# Recognition of a DUF2442 domain-containing protein by a nanobody

This site on a DUF2442 domain-containing protein mixes acidic side chains with exposed aromatic and aliphatic ones. The chemical problem is to cover the nonpolar surface while compensating the neighbouring carboxylates for any water they lose.

Target sequence: MGKEGDLRVWHIPQVPMKAFYVEVKSIEEAIKILNVLANYDDFEFINKVKPDYSNVQGLERWENGGWIEWEDENYNSILEVIDEAE

Starting nanobody (VHH): QVQLQESGGGLVQAGGSLRLSCTTSGRLSRRSLISWFRQAPGEEREFVGEISVGNDKIMYADSVKGRFTISRDNAKNTFYLQMNSLKTEDTAVYYCARILRGIYPSKVNSPSTPWGQGTQVTVSS

In silico complex, binder last:
Amino acid sequence: MGKEGDLRVWHIPQVPMKAFYVEVKSIEEAIKILNVLANYDDFEFINKVKPDYSNVQGLERWENGGWIEWEDENYNSILEVIDEAE
Amino acid sequence: QVQLQESGGGLVQAGGSLRLSCTTSGRLSRRSLISWFRQAPGEEREFVGEISVGNDKIMYADSVKGRFTISRDNAKNTFYLQMNSLKTEDTAVYYCARILRGIYPSKVNSPSTPWGQGTQVTVSS
Repeated sequence: MGKEGDLRVWHIPQVPMKAFYVEVKSIEEAIKILNVLANYDDFEFINKVKPDYSNVQGLERWENGGWIEWEDENYNSILEVIDEAE
Repeated sequence: QVQLQESGGGLVQAGGSLRLSCTTSGRLSRRSLISWFRQAPGEEREFVGEISVGNDKIMYADSVKGRFTISRDNAKNTFYLQMNSLKTEDTAVYYCARILRGIYPSKVNSPSTPWGQGTQVTVSS
């Protein structure tokens, strides 16, 4: 199913729902997709499409036959990387 | 790096009120949550409530709903926890922290999470 180093975004718009997955080809693409998903949750809340939300999201990397949470060389999660860039 | 400082704790009789402040310095991104926790002696830290910096969405723990209110004053970089109808079981050290929206729960306790030093609230009968 996966190839070593494959990346996917996961996003749970309302815990504890099932995760929504998006395959991505790079960290740059992952950041864009994560921001789009988070901003869309905000948009739906602000426009009263939903009464609230409690999202969790992240990035996974395929390693040794399974998906593991992606971290940079300093053990930062993708959300910490995004936070530093904003 | 974000720094936080709580204030406003003290001694109050049951049924009384206190307002805690969490003053922040440093940049708060739209992904930031300002979250309140409390810890009584011998107990684990307990979530109290939080506000999303990006859209002002507020959540409360069930134990404090209807009694506690979170608000903010952007001009002062300060977040407030208004505590009404206080009970003796509300006695604890209260902390504020900056949490990134969407992180794994295990990362909340990591050393990279900025916490305030805490402020003591004591509710006497």

Residues are numbered sequentially along each chain, not by an antibody scheme. All structures and effects on binding are computed, not measured. Each mutant is made from, and compared with, the working design, the best one so far.

1. R31W is predicted to destabilize the complex severely. In CDR1, R31 hydrogen-bonds to target N35 and Q57 and lies against I82, whereas the mutant has no reliable pose. A rigid indole probably cannot reproduce arginine's reach and multiple hydrogen-bond donors.

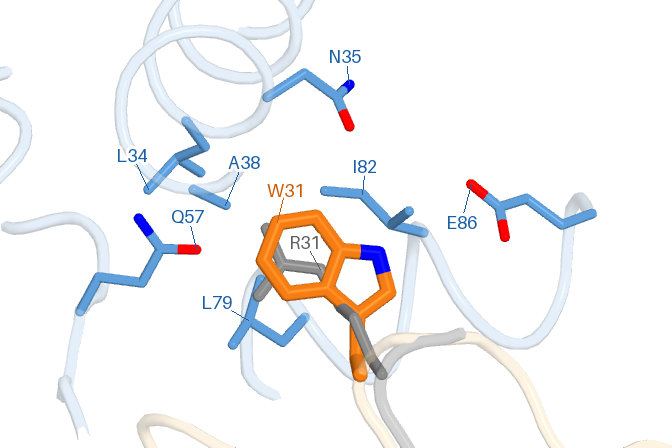
R31W, with the old side chain in gray, the new in orange, and target residues including N35, Q57 and I82 in blue. Each close-up shows one of several predicted models, with close polar atoms joined by dashes; only those that persist from model to model count as bonds in the text.

2. With R101L, the modelled interface deteriorates sharply. R101 in CDR3 forms a salt bridge with target D42, and the mutant cannot be placed with confidence. Leucine presumably leaves that carboxylate without a compensating charge.

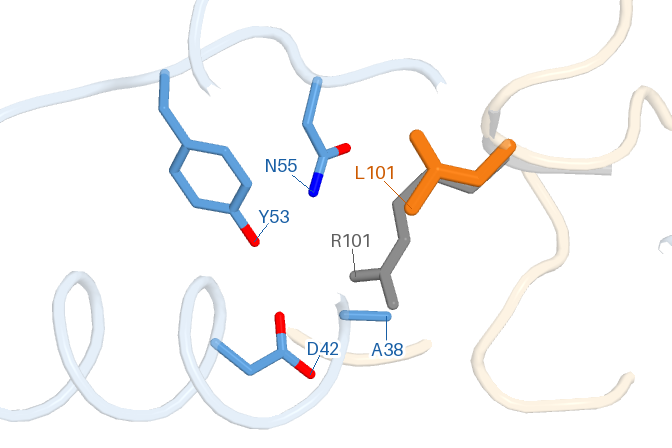
R101L beside target A38, D42, Y53 and N55.

3. G102S is predicted to destabilize the complex. The backbone of this CDR3 glycine hydrogen-bonds to that of target Q57; with serine, the binding geometry is uncertain. So close an approach between main chains may leave little room for a side chain.

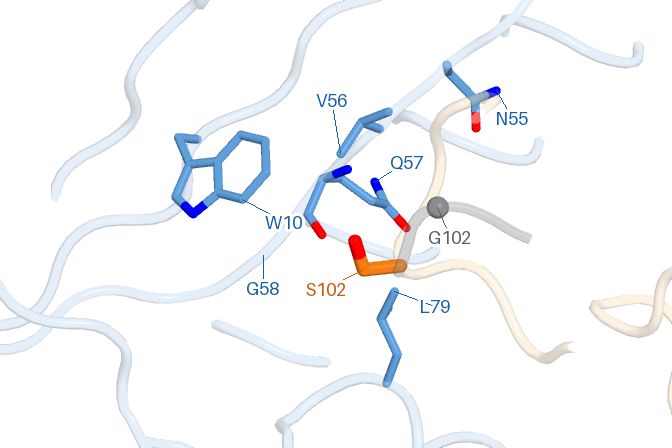
G102S laid onto the working design's pose, near target V56, Q57 and G58.

4. Combining R30I, R101G and G102A makes the modelled interface deteriorate greatly. Binder R30 only grazes target E86, while R101 and G102 bond to D42 and Q57. No dependable pose emerges. Losing the latter two residues is a plausible cause, given their single mutants, but the effects are not separated here.

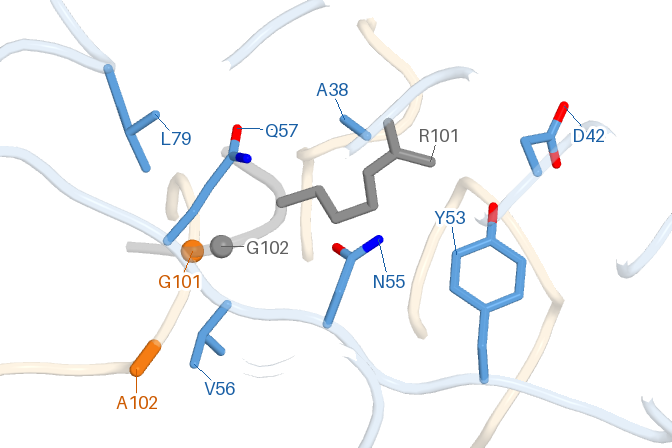
R101G and G102A with target D42, Y53 and Q57.

5. R31D, R101I and I103L together are predicted to destabilize the complex strongly. The mutant, whose placement is unresolved, gives up the arginines serving target N35, Q57 and D42, and alters a marginal CDR3 contact with V56 and L79. Removing positive charge while adding a carboxylate probably suits this acidic surface poorly.

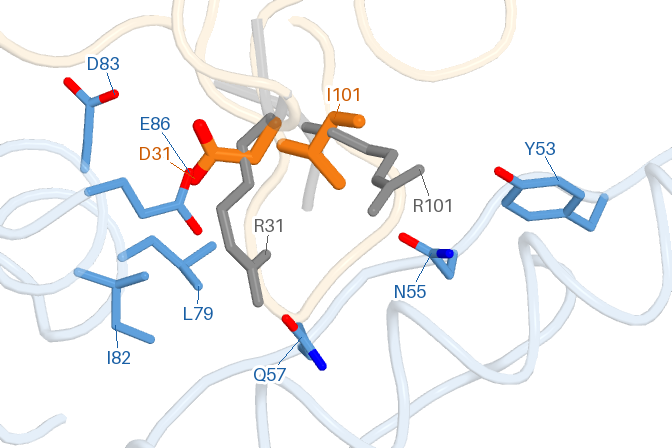
R31D and R101I laid onto the working design's pose, near target Y53, Q57 and I82.

6. The modelled interface deteriorates with R31P, I103S and K107Y. Besides replacing the hydrogen-bonding R31 and lightly engaged I103, this mutant removes the salt bridge from CDR3 residue K107 to target E71. It has no trustworthy pose, and the contacts do not explain why it suffers less than R31W.

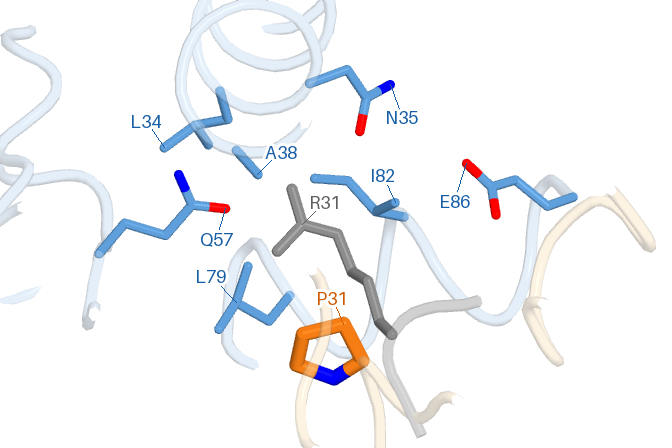
R31P among target N35, Q57 and I82.

7. S52L is predicted to stabilize the complex and enters the working design. This CDR2 serine has no persistent target contact, and leucine only brushes target D42. Extra nonpolar bulk may fill space or support neighbouring side chains, but so slight a contact does not establish the cause.

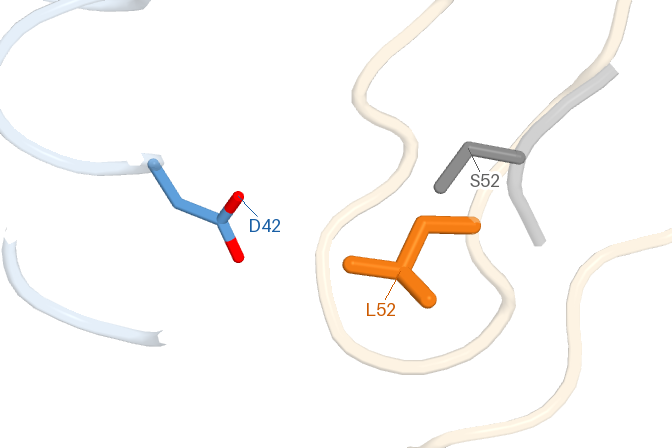
S52L next to target D42.

8. With R31F, the modelled interface deteriorates severely. In the working design, R31 bonds to target N35 and Q57, rests on I82 and reaches E86 through its backbone. Phenylalanine, like tryptophan, yields no convincing pose, suggesting that aromatic bulk cannot substitute for the guanidinium group.

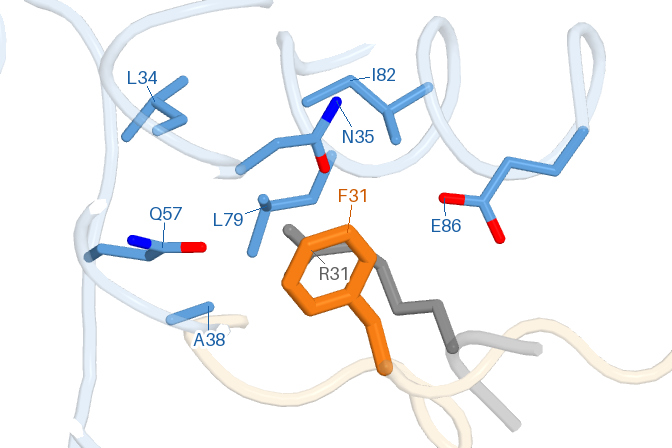
R31F with target N35, Q57, I82 and E86.

9. With K57L, M59W and I103V, the modelled interface improves, and all three are carried forward. In CDR2, K57 lies against target F45 and Y53, while its replacement meets D42, F45 and I46. W59 covers F45 and Y53, where methionine scarcely reaches Y53. V103 remains peripheral, skimming target N55 as well as V56 and L79. Fuller coverage of the aromatic patch is a likely explanation, although no mutation is tested alone.

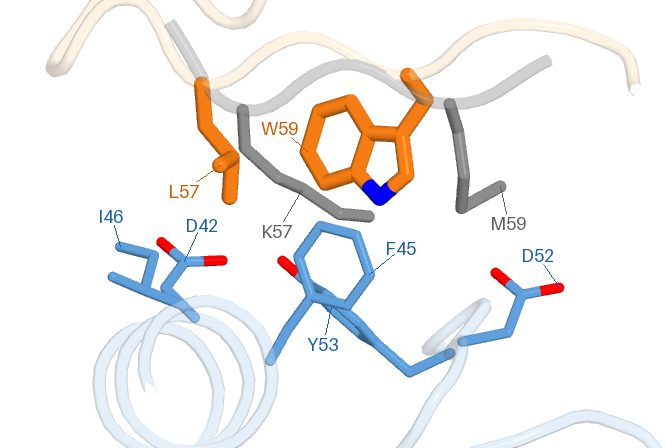
K57L and M59W beside target F45, I46 and Y53.

10. S32G is predicted to destabilize the complex greatly. S32 in CDR1 makes only glancing contact with target D83, yet the glycine mutant cannot be positioned reliably. That contact hardly explains the loss; serine may help maintain the loop's shape.

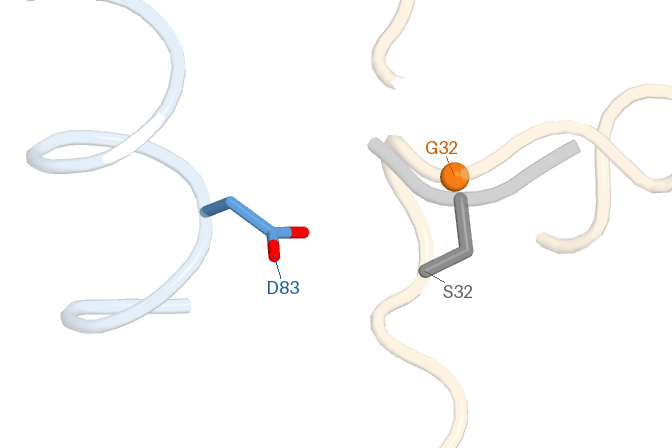
S32G near target D83.

11. R30H leaves the modelled interface essentially unchanged, and the working design keeps arginine. Both residues hydrogen-bond to target E86 through their backbone, which probably explains why this side-chain exchange matters little.

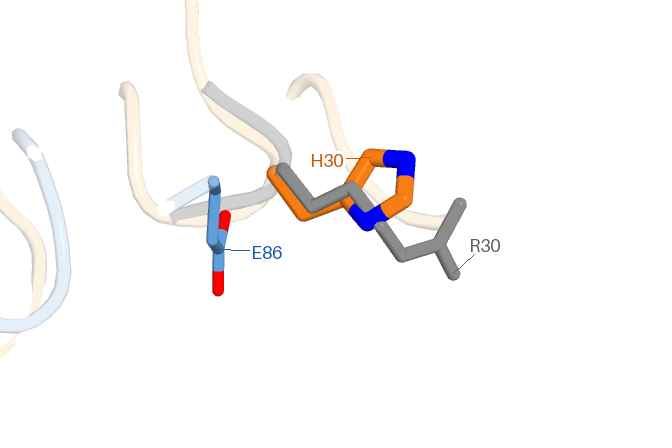
R30H alongside target E86.

12. On mutation Y104A, the modelled interface deteriorates. The CDR3 tyrosine rests against target W10 and V56, whereas alanine retains only a faint contact with V56. The ring appears to supply nonpolar coverage that a methyl group cannot.

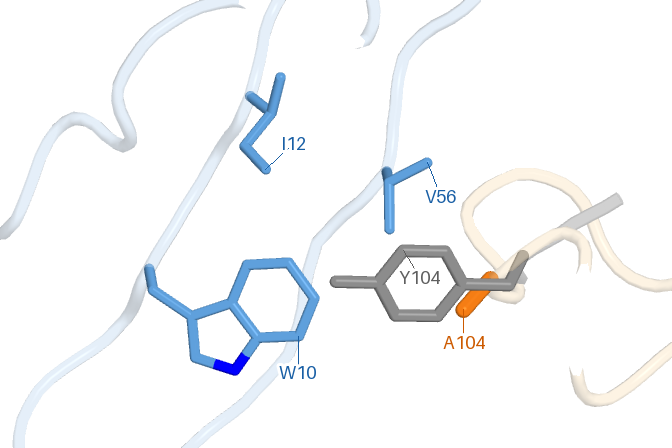
Y104A with target W10, I12 and V56.

13. S29M, L52V and L100I are jointly predicted to destabilize the complex severely. Binder S29 hydrogen-bonds to target D83, L100 lies against the same residue, and L52 grazes D42. The mutant's pose is uncertain. Disturbance around D83 is plausible, since methionine lacks serine's hydroxyl, but any of the three mutations could contribute.

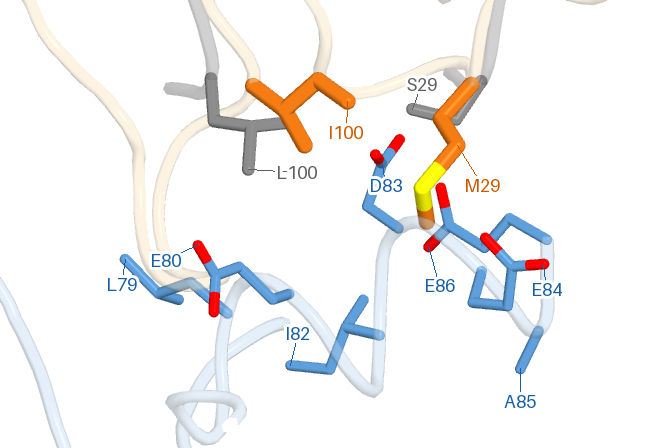
S29M and L100I laid onto the working design's pose, near target L79, E80 and D83.

14. S32M causes the modelled interface to deteriorate sharply. Methionine loses serine's light contact with target D83, and the hydrogen bond from binder N55 to target D42 also disappears. Since both removing and enlarging the side chain are costly, a small polar residue may be needed to organize the binding loops.

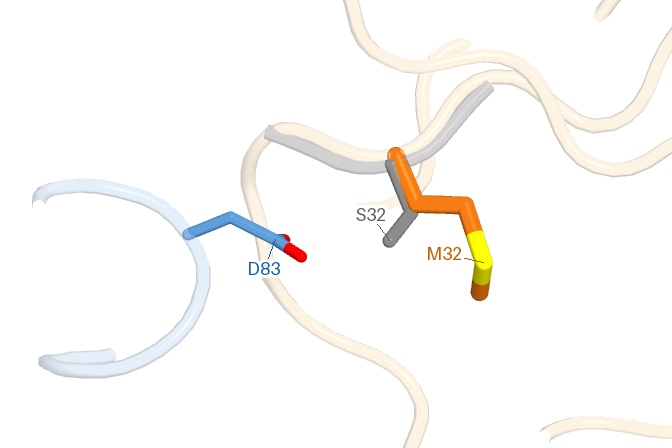
S32M near target D83.

15. R27F is predicted to destabilize the complex strongly. R27 in CDR1 hydrogen-bonds to the backbone of target D83 and E86 and also lies against E86. Phenylalanine preserves only the packing, which suggests that arginine's value lies in its donors, and perhaps its charge, at this acidic helix end.

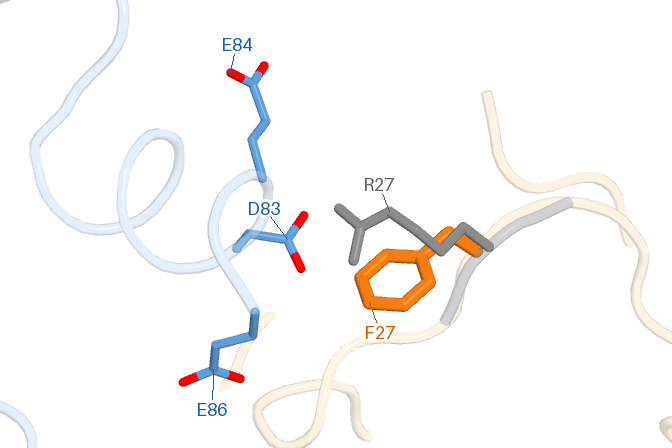
R27F beside target D83, E84 and E86.

16. With W59Y, the modelled interface improves, and the mutation is kept. Tyrosine retains tryptophan's contacts with target F45 and Y53 and adds D52. Target Y53 also gains packing from binder L33 and L52 and a hydrogen bond from the L57 backbone. The smaller ring may allow these residues to settle closer around it.

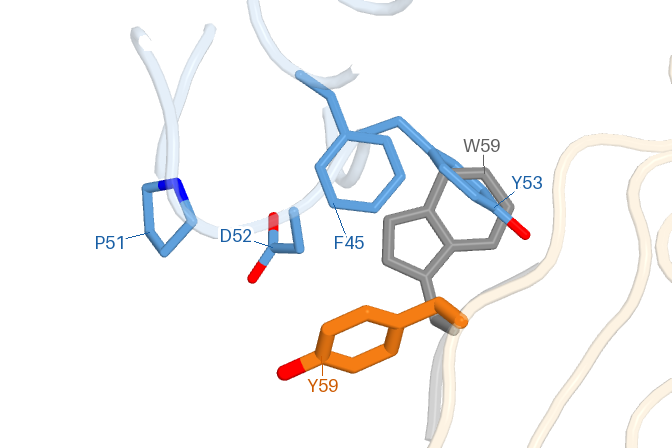
W59Y with target F45, P51, D52 and Y53.

Mutant 16 is the best design overall. It differs from the start by S52L, K57L, M59Y and I103V, and its modelled interface is greatly improved and confidently predicted.

Final sequence: QVQLQESGGGLVQAGGSLRLSCTTSGRLSRRSLISWFRQAPGEEREFVGEILVGNDLIYYADSVKGRFTISRDNAKNTFYLQMNSLKTEDTAVYYCARILRGVYPSKVNSPSTPWGQGTQVTVSS

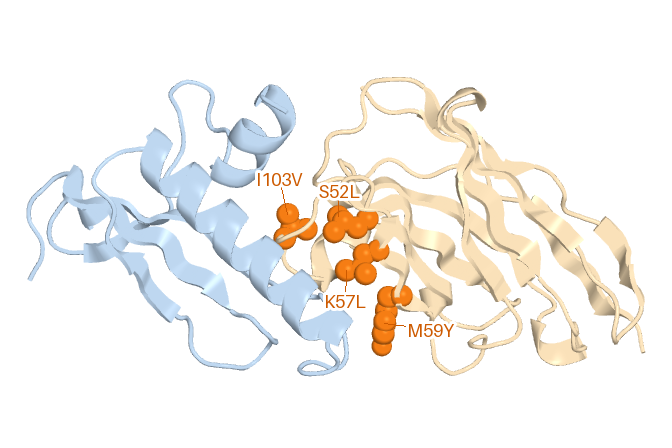
The whole final complex, with the target in pale blue, the binder in pale orange and side chains that differ from the start as orange spheres.

The predictions favor a binder that meets this target's polar groups with arginines: R27 at the backbone of target D83 and E86, R31 at N35 and Q57, and R101 at D42. Binder S29, R98 and L100 surround target D83, though their individual contributions are untested. Nonpolar surface calls for fitted packing, with binder Y104 against target W10 and V56, and binder L52, L57 and Y59 around the patch formed by F45, I46 and Y53. At position 59, tyrosine is preferred to tryptophan.

The same predictions favor keeping glycine at binder position 102, where the backbones pair, and serine at 32, while position 30 tolerates histidine. They argue against replacing the arginines at 27, 31 and 101 with hydrophobic residues, trimming away the ring at 104, or assuming that a residue with little direct contact is free to change.